Side-chain changes in a minibinder designed against a SnoaL-like protein

Target, a SnoaL-like domain-containing protein from Pseudomonadota: MIDEDRLSLTAELALQLADYWHDVDTNQGRGTGAFYTEDAVFHGQFASYEGRAKIEQFYAWRAAQGPRVSVHAFTNFRAARSGDDRAEATNFLTLYAADGVKALRSHVPVTISLATDRYRRVDGRWLCEYRRFEHWFESDTPITNPKLDDQA

Starting binder, 89 residues: MRRFEDYDEDYLVEELREFAKETDDPEIARLALQLAELLAIAGDVFDPEFLEFLMAFLSRGPSKFTEEDREEFKEFIKRYYRYLSLFAI

The predicted pose of the binder on its target:
């Protein structure tokens, strides 16, 4: 039997995550700050970004490097409460990304990662306070470093 | 206490900026400044291999780079730049 509270939570957080990656993929991440607490930590495989402001600065920096196409596709989404105003979620994130203007040639995913998210409820909204990616698969697929990889 | 937390990112940013001033290769200077900018945004860096290679290149000084050193440095920066830009998805 499915717990109705968990069903509702799962639907809400999955929708929020889809909105987040939609903003990243179609809007250069300009709206990403609205999804985070002020003190949020974004913990990548090899570096962290501490605070909403730093997360916003990273997306702005990446946008300034030139045109890029990305698709963040998540699967196997799971969520559960960890307290009255806290929740945790996991998913596998498949990233396609490359320099250029769509449509680009297909390639294998650049990474497939286990994503772990923690949320705090603030004013009736779930905000992400912690987001961690652990690479399970990596590829040598060319990516956004336009000055090093400029092929003309 | 993690070993790579012994490296101060502010120090690395300053060393990269100085490296960029010393090199006569404008592409290396630009890449060093771009990496410095990204590291100034990042909090912690969790790759001890990256830190060891970066410190080795920075301590050598760009005026002593052979052509092979220049290519190796460019490949190293491209590799780390790729990792950092991918991992703040």
């Amino acid at each position: 039997m499915i717990d109705e509270d968990r069903l509702s939570l799962t639907a809400e957080l999955a929708l929020q995550l889809a909105d987040y990656w939609h903003d990243v993929d179609t809007n250069q991440g300009r709206g990403t700050g609205a999804f985070y607490t002020e003190d949020a930590v974004f913990h990548g495989q090899f570096a962290s970004y501490e605070g909403r402001a730093k997360i916003e600065q990273f997306y702005a920096w990446r946008a300034a490097q030139g045109p890029r196409v990305s698709v963040h596709a998540f699967t196997n989404f799971r969520a559960a409460r960890s307290g009255d105003d806290r929740a945790e979620a996991t998913n596998f994130l498949t990233l396609y990304a490359a320099d250029g203007v769509k449509a680009l040639r297909s390639h294998v995913p650049v990474t497939i990662s286990l994503a772990t998210d923690r949320y705090r409820r603030v004013d009736g909204r779930w905000l992400c306070e912690y987001r961690r990616f652990e690479h399970w698969f990596e590829s040598d697929t060319p990516i956004t470093n336009p000055k090093l990889d400029d092929q003309a | 206490m993690r070993r790579f937390e012994d490296y101060d990112e502010d120090y690395l940013v300053e060393e990269l900026r100085e490296f960029a001033k010393e090199t006569d290769d404008p592409e290396i200077a630009r890449l060093a400044l771009q990496l410095a900018e990204l590291l100034a945004i990042a909090g912690d860096v969790f790759d001890p291999e990256f830190l060891e290679f970066l410190m080795a290149f920075l301590s050598r000084g760009p005026s002593k780079f052979t052509e092979e050193d220049r290519e190796e440095f460019k490949e190293f920066i491209k590799r780390y730049y790729r990792y950092l830009s991918l991992f703040a998805i």

The site combined helices, strands and loops of the target. In the starting model, the binder's second helix lay against target Phe58 and Trp61, the following loop paired with the target backbone at Phe46 and Ser48, and the C-terminal tail reached target His72 and His135. Every statement about binding rests on prediction, as structures and outcomes alike were computed, not measured.

Each mutant was made from, and compared with, the best design so far, called the reference. Changes always refer to the binder, and target residues are marked as such.

Changing Lys74 to Ser and Tyr83 to Val left the ranking about the same. Position 74 had no stable contact in either form, and valine still touched target Phe46, suggesting that this contact did not require a ring. Neither change was kept.

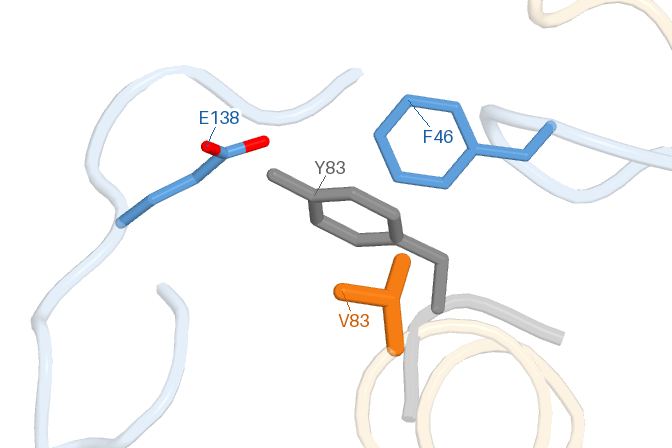
Tyr83 to Val near target Phe46 and Glu138, with the old side chain gray, the new one orange and target residues blue. In every panel, a dashed line is a polar contact in that particular model; the text counts only contacts that most of the models share.

The mutant with Gln34 to Ser and Leu84 to Ile ranked higher. Ser34, in the second helix, preserved the hydrogen bond to target Gln65 and added bonds to target Trp61. Ile84, in the fourth helix, rested against target Phe46, whereas leucine had only grazed the site. Either the short polar group or the branched hydrophobic one may have helped. This mutant became the reference.

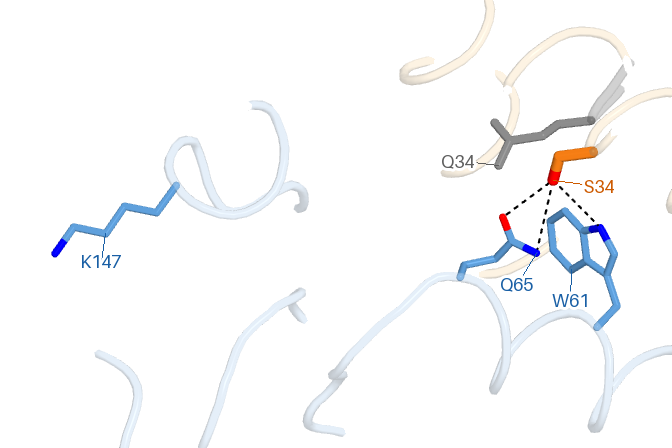
Gln34 to Ser beside target Trp61, Gln65 and Lys147.

Ile41 to Trp with Leu86 to Glu was strongly disfavored by the calculation. The complex could not be modelled reliably. Ile41 had sat among target Tyr49, Lys54, Gln57, Phe58 and Trp61, where an indole may have been too large, while glutamate brought charge near hydrophobic target Leu95 and Ile143.

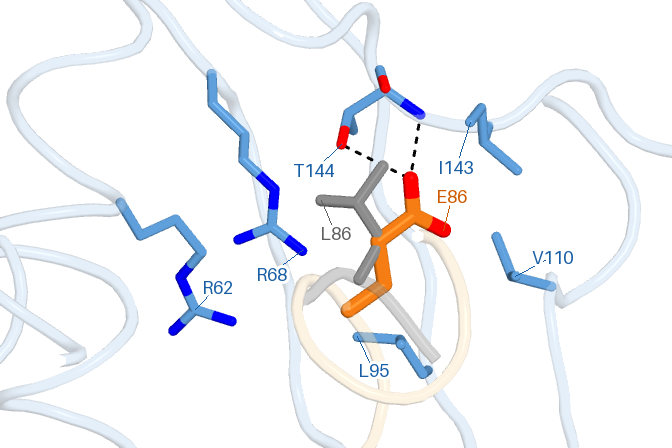
Leu86 to Glu near target Arg68, Leu95 and Ile143.

With Ile41 to Glu and Ile89 to Arg, the design ranked far lower and had no dependable placement. Both isoleucines had touched aromatic residues, the terminal one target Trp21 and Phe42. Burying charge in either place was probably costly.

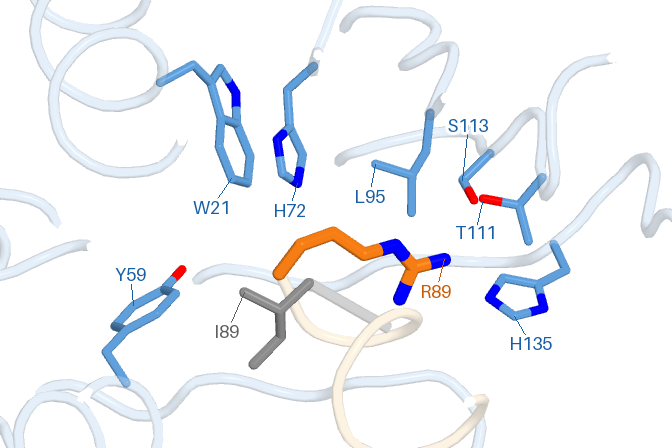
Ile89 to Arg, overlaid on the reference pose, near target Trp21, Tyr59 and His72.

Lys78 to Leu and Ala88 to Asp together made no appreciable difference to the ranking. Position 78 stayed at the margin of the interface. Asp88 gained contact with target Gly44 and a hydrogen bond to the backbone of target Gln45, perhaps offset by the cost of desolvating a carboxylate. The reference was retained.

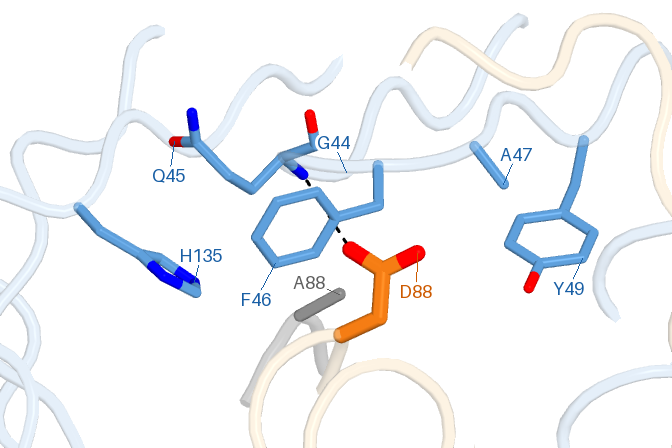
Ala88 to Asp beside target Gly44 and Gln45.

The modelled interface deteriorated sharply with Leu38 to Gln and Ala42 to Glu, and no trustworthy pose emerged. Leu38 had covered target Phe58 and Trp61, and Ala42 had touched target Tyr49. Polar replacements were presumably a poor match for these rings.

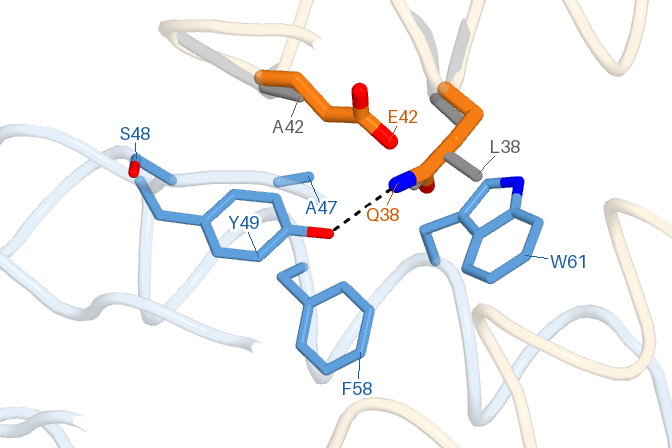
Leu38 to Gln and Ala42 to Glu near target Tyr49, Phe58 and Trp61.

Ile41 to Arg with Ala42 to Val was computed to be unfavorable. Of the isoleucine's partners, arginine kept only target Trp61, although Val42 reached target Tyr49, Lys54 and Gln57. Binder Gly43 and Asp44 also lost hydrogen bonds to target Ser48, suggesting that the pair disturbed the adjoining loop.

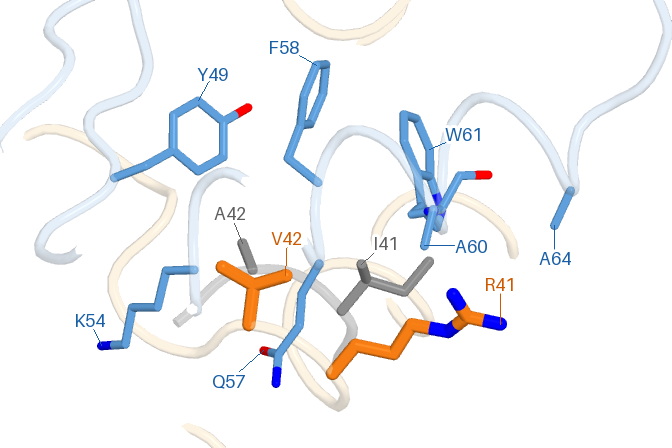
Ile41 to Arg and Ala42 to Val near target Tyr49, Gln57 and Trp61, with the reference overlaid on the mutant pose.

Leu38 to Phe and Ile89 to His improved the modelled interface. The larger Phe38 kept target Phe58 and Trp61 and extended to target Phe46 and Tyr49. His89 nestled among target Trp21, Leu93, Leu95 and Phe133 and hydrogen-bonded to target Ser113, while its backbone bonded to target Tyr59, Arg62 and His72. A ring with polar atoms seemed suited to this mixed pocket, though the two contributions were not separated. Both changes were carried forward.

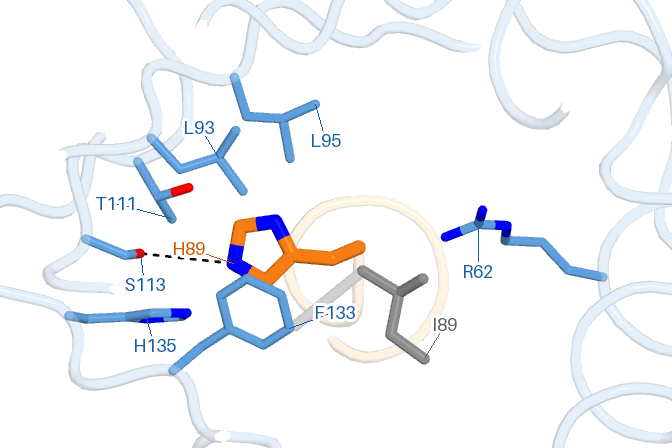
Ile89 to His among target Leu93, Leu95, Ser113 and Phe133.

The combination of Ile41 to Tyr and Gly43 to Leu ranked far lower. Its position on the target was uncertain. Tyrosine may have crowded the space that isoleucine filled, and leucine may have hindered the loop conformation that let Gly43 pair with the backbone of target Ser48.

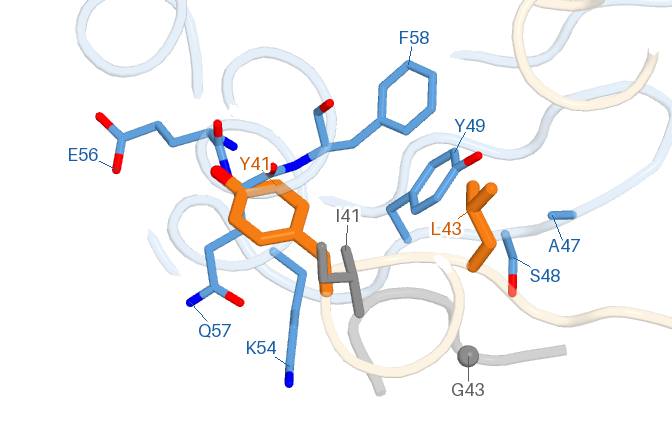
Ile41 to Tyr and Gly43 to Leu, overlaid on the reference pose, near target Ser48, Tyr49 and Phe58.

Glu27 to Gln with Phe87 to Leu was computed to be highly unfavorable. Position 27 remained peripheral. Phe87 had lain against target Val110, Thr111 and His135, but the binder shifted and Leu87 met target Gly44, Ala47 and Tyr49 instead. The phenyl ring may have helped hold the tail in place.

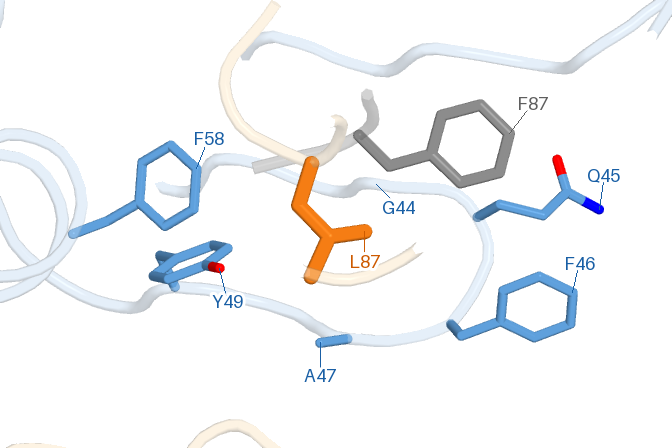
Phe87 to Leu near target Gly44, Ala47 and Tyr49, with the reference overlaid on the mutant pose.

The calculation disfavored Glu27 to Phe with Phe87 to His. Phe27 gained contact with target Lys147 and Leu148. His87 kept the phenylalanine's neighbors and added target Glu138, but its backbone bond to target His135 was lost. The more polar ring may have suited this patch less well.

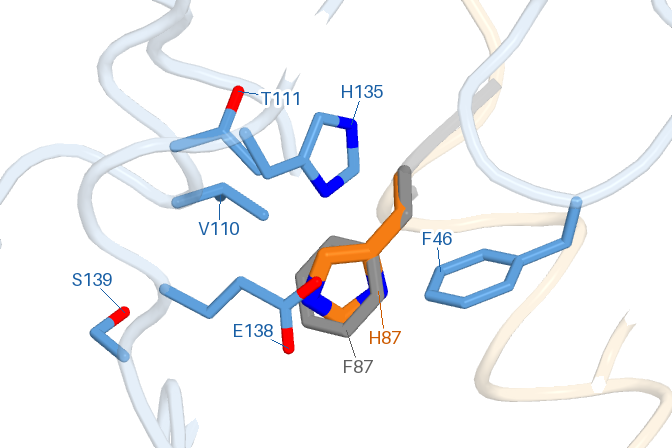
Phe87 to His beside target Val110, Thr111, His135 and Glu138.

Arg30 to Lys and Glu37 to Tyr lowered the ranking. Neither residue at position 30 held a contact, and Tyr37 touched target Trp61 as glutamate had. However, binder Phe38 lost target Phe58 and binder Ile41 lost target Trp61, so the added ring may have disturbed more important packing nearby.

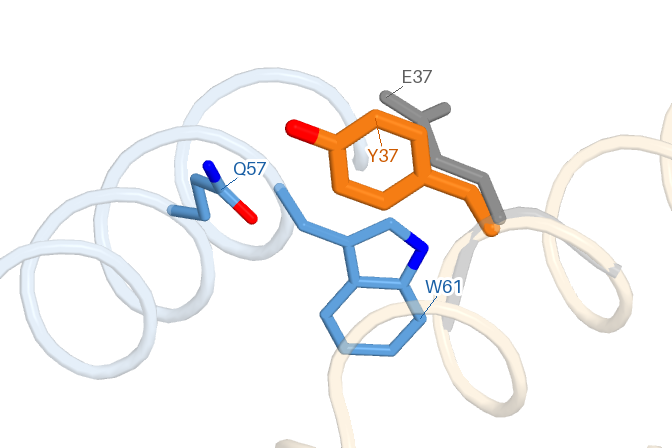
Glu37 to Tyr beside target Gln57 and Trp61.

Phe46 to Tyr with Ser85 to Pro was computed to be roughly neutral. Tyr46 preserved the backbone pairing with target Phe46 and hydrogen-bonded to target His43, while Pro85 added contact with target Trp61 and Arg62. Binder Ile41 and Ala42 lost target Tyr49, possibly cancelling these gains. The changes were not adopted.

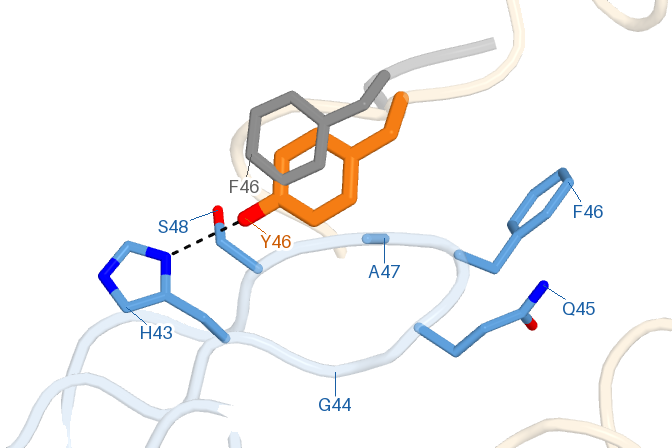
Phe46 to Tyr along target His43 to Ser48.

Val45 to Ile and Ser85 to Tyr were favored by the calculation. The slightly longer Ile45, in the loop, settled against target Phe46. Tyr85 kept the serine's backbone bond to target Arg68, laid its ring along target Arg62, Gln65 and Arg68, and hydrogen-bonded to target Asp99. Both appeared to fill unused space, and this mutant became the reference.

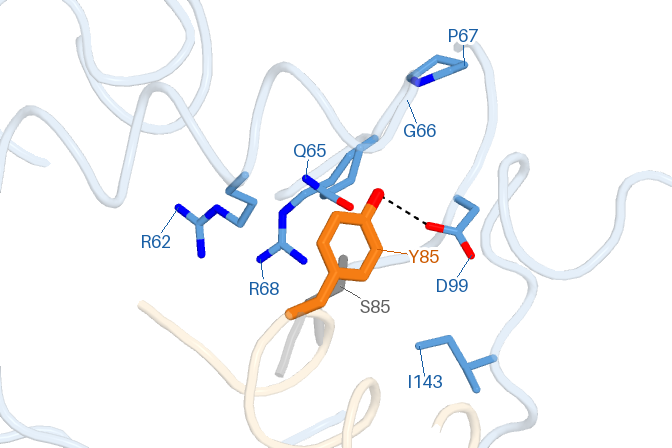
Ser85 to Tyr among target Arg62, Gln65, Arg68 and Asp99.

With Arg30 to Trp and Phe50 to Ser, the modelled interface deteriorated. Trp30 reached target Gln65, Lys147 and Leu148, but serine gave up the third helix's contact with target Phe46. Binder Phe38 also lost that residue, and backbone pairing with target Ser48 was lost. Phe50 may therefore have supported the neighboring structure.

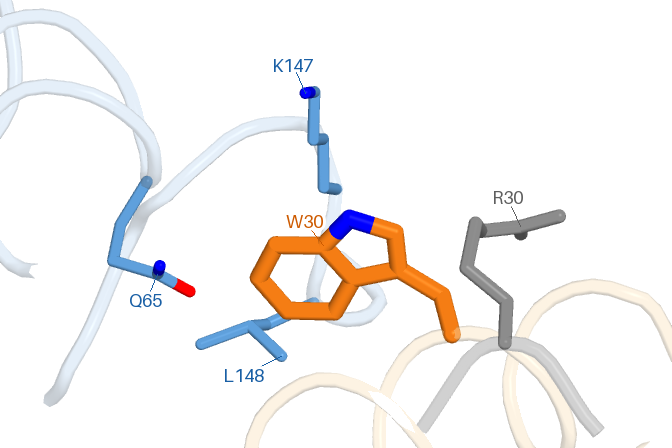
Arg30 to Trp near target Gln65, Lys147 and Leu148.

The mutant carrying Phe50 to Ile and Tyr85 to Glu ranked far lower. Ile50 did not hold target Phe46, and binder Phe38, Ile45 and Tyr80 lost it too. Glu85 replaced the hydrogen bond to target Asp99 with a probably repulsive pairing of negative charges.

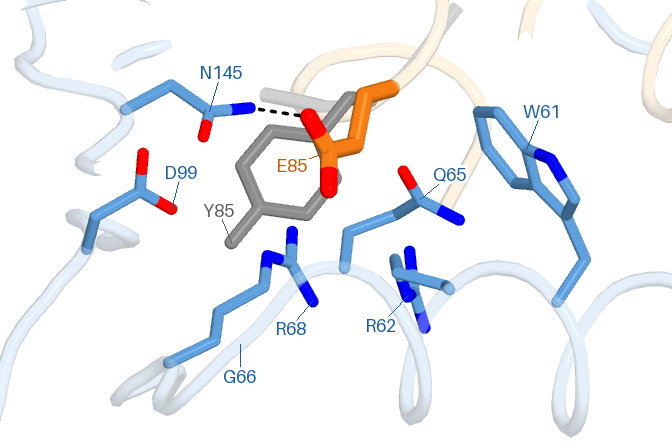
Tyr85 to Glu near target Arg62, Gln65 and Asp99.

Phe46 to Asp with Leu86 to Trp was strongly disfavored. Aspartate retained the backbone pairing but none of the ring's packing against target His43, Phe46, Ala47 and Ser48. Trp86 reached target Ala98, Asp99 and Thr144 but lost target Val110 and the backbone bond to target Arg68, perhaps because of its bulk.

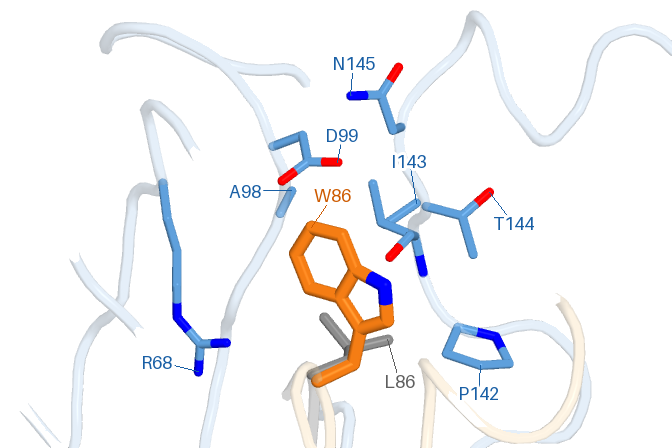
Leu86 to Trp near target Arg68, Ala98, Asp99 and Ile143.

For Phe50 to Leu and Tyr85 to Trp, the modelled interface deteriorated greatly. Trp85 reproduced the tyrosine's contacts, including the bond to target Asp99. Leu50, however, lost target Phe46, as did binder Phe38 and Ile45. This echoed the other replacements of Phe50 and pointed to that ring, although it was never changed alone.

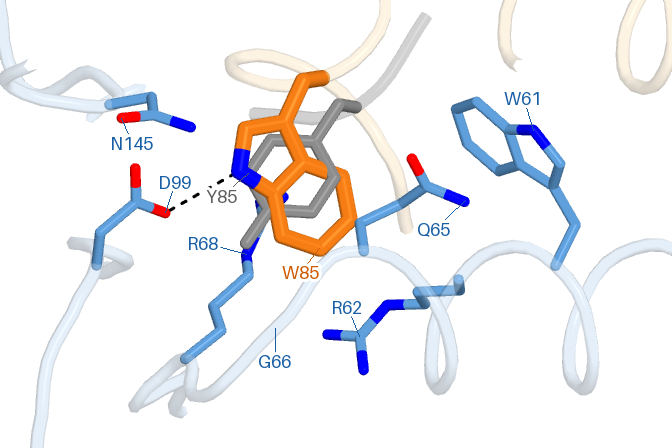
Tyr85 to Trp among target Trp61, Arg62, Arg68 and Asp99.

The best design carried Gln34 to Ser, Leu38 to Phe, Val45 to Ile, Leu84 to Ile, Ser85 to Tyr and Ile89 to His. It ranked far higher than the start, and its interface was predicted with confidence.

Final binder: MRRFEDYDEDYLVEELREFAKETDDPEIARLALSLAEFLAIAGDIFDPEFLEFLMAFLSRGPSKFTEEDREEFKEFIKRYYRYIYLFAH

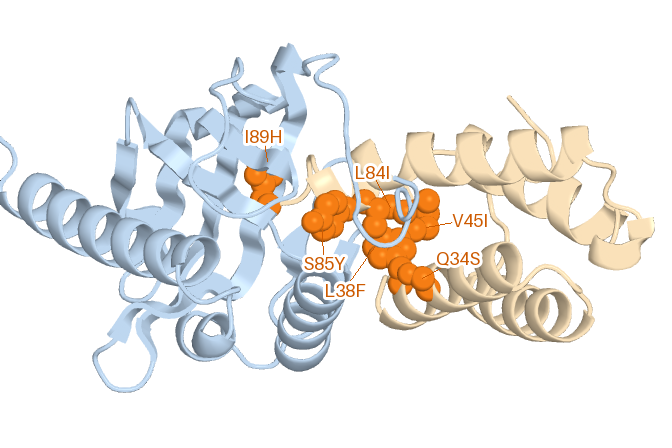
The final complex, with the target pale blue, the binder pale orange and side chains that differ from the start as orange spheres.

Because changes came in pairs, preferences at single positions remain inferences. The predictions favored hydrophobic coverage of target Phe46, Tyr49, Phe58 and Trp61, supplied by phenylalanine at binder positions 38 and 50 and isoleucine at 41, 45 and 84. They favored a loop with small residues at 42 and 43, backbone pairing with target Ser48, and an aromatic ring at 46, along with a short hydrogen-bonding side chain at 34. At the C-terminal end, the preferred arrangement was Tyr85 reaching target Asp99, hydrophobic Leu86 and Phe87 against target Val110, and His89 in the partly polar pocket by target Ser113.

The calculations argued against charged or bulky aromatic residues at 41, polar ones at 38, loss of the phenyl ring at 50 or 87, acidic residues at 46, 85 or 86, and arginine at 89. New peripheral contacts from positions 27 and 30 did not improve predicted binding when a ring in the interface was replaced at the same time.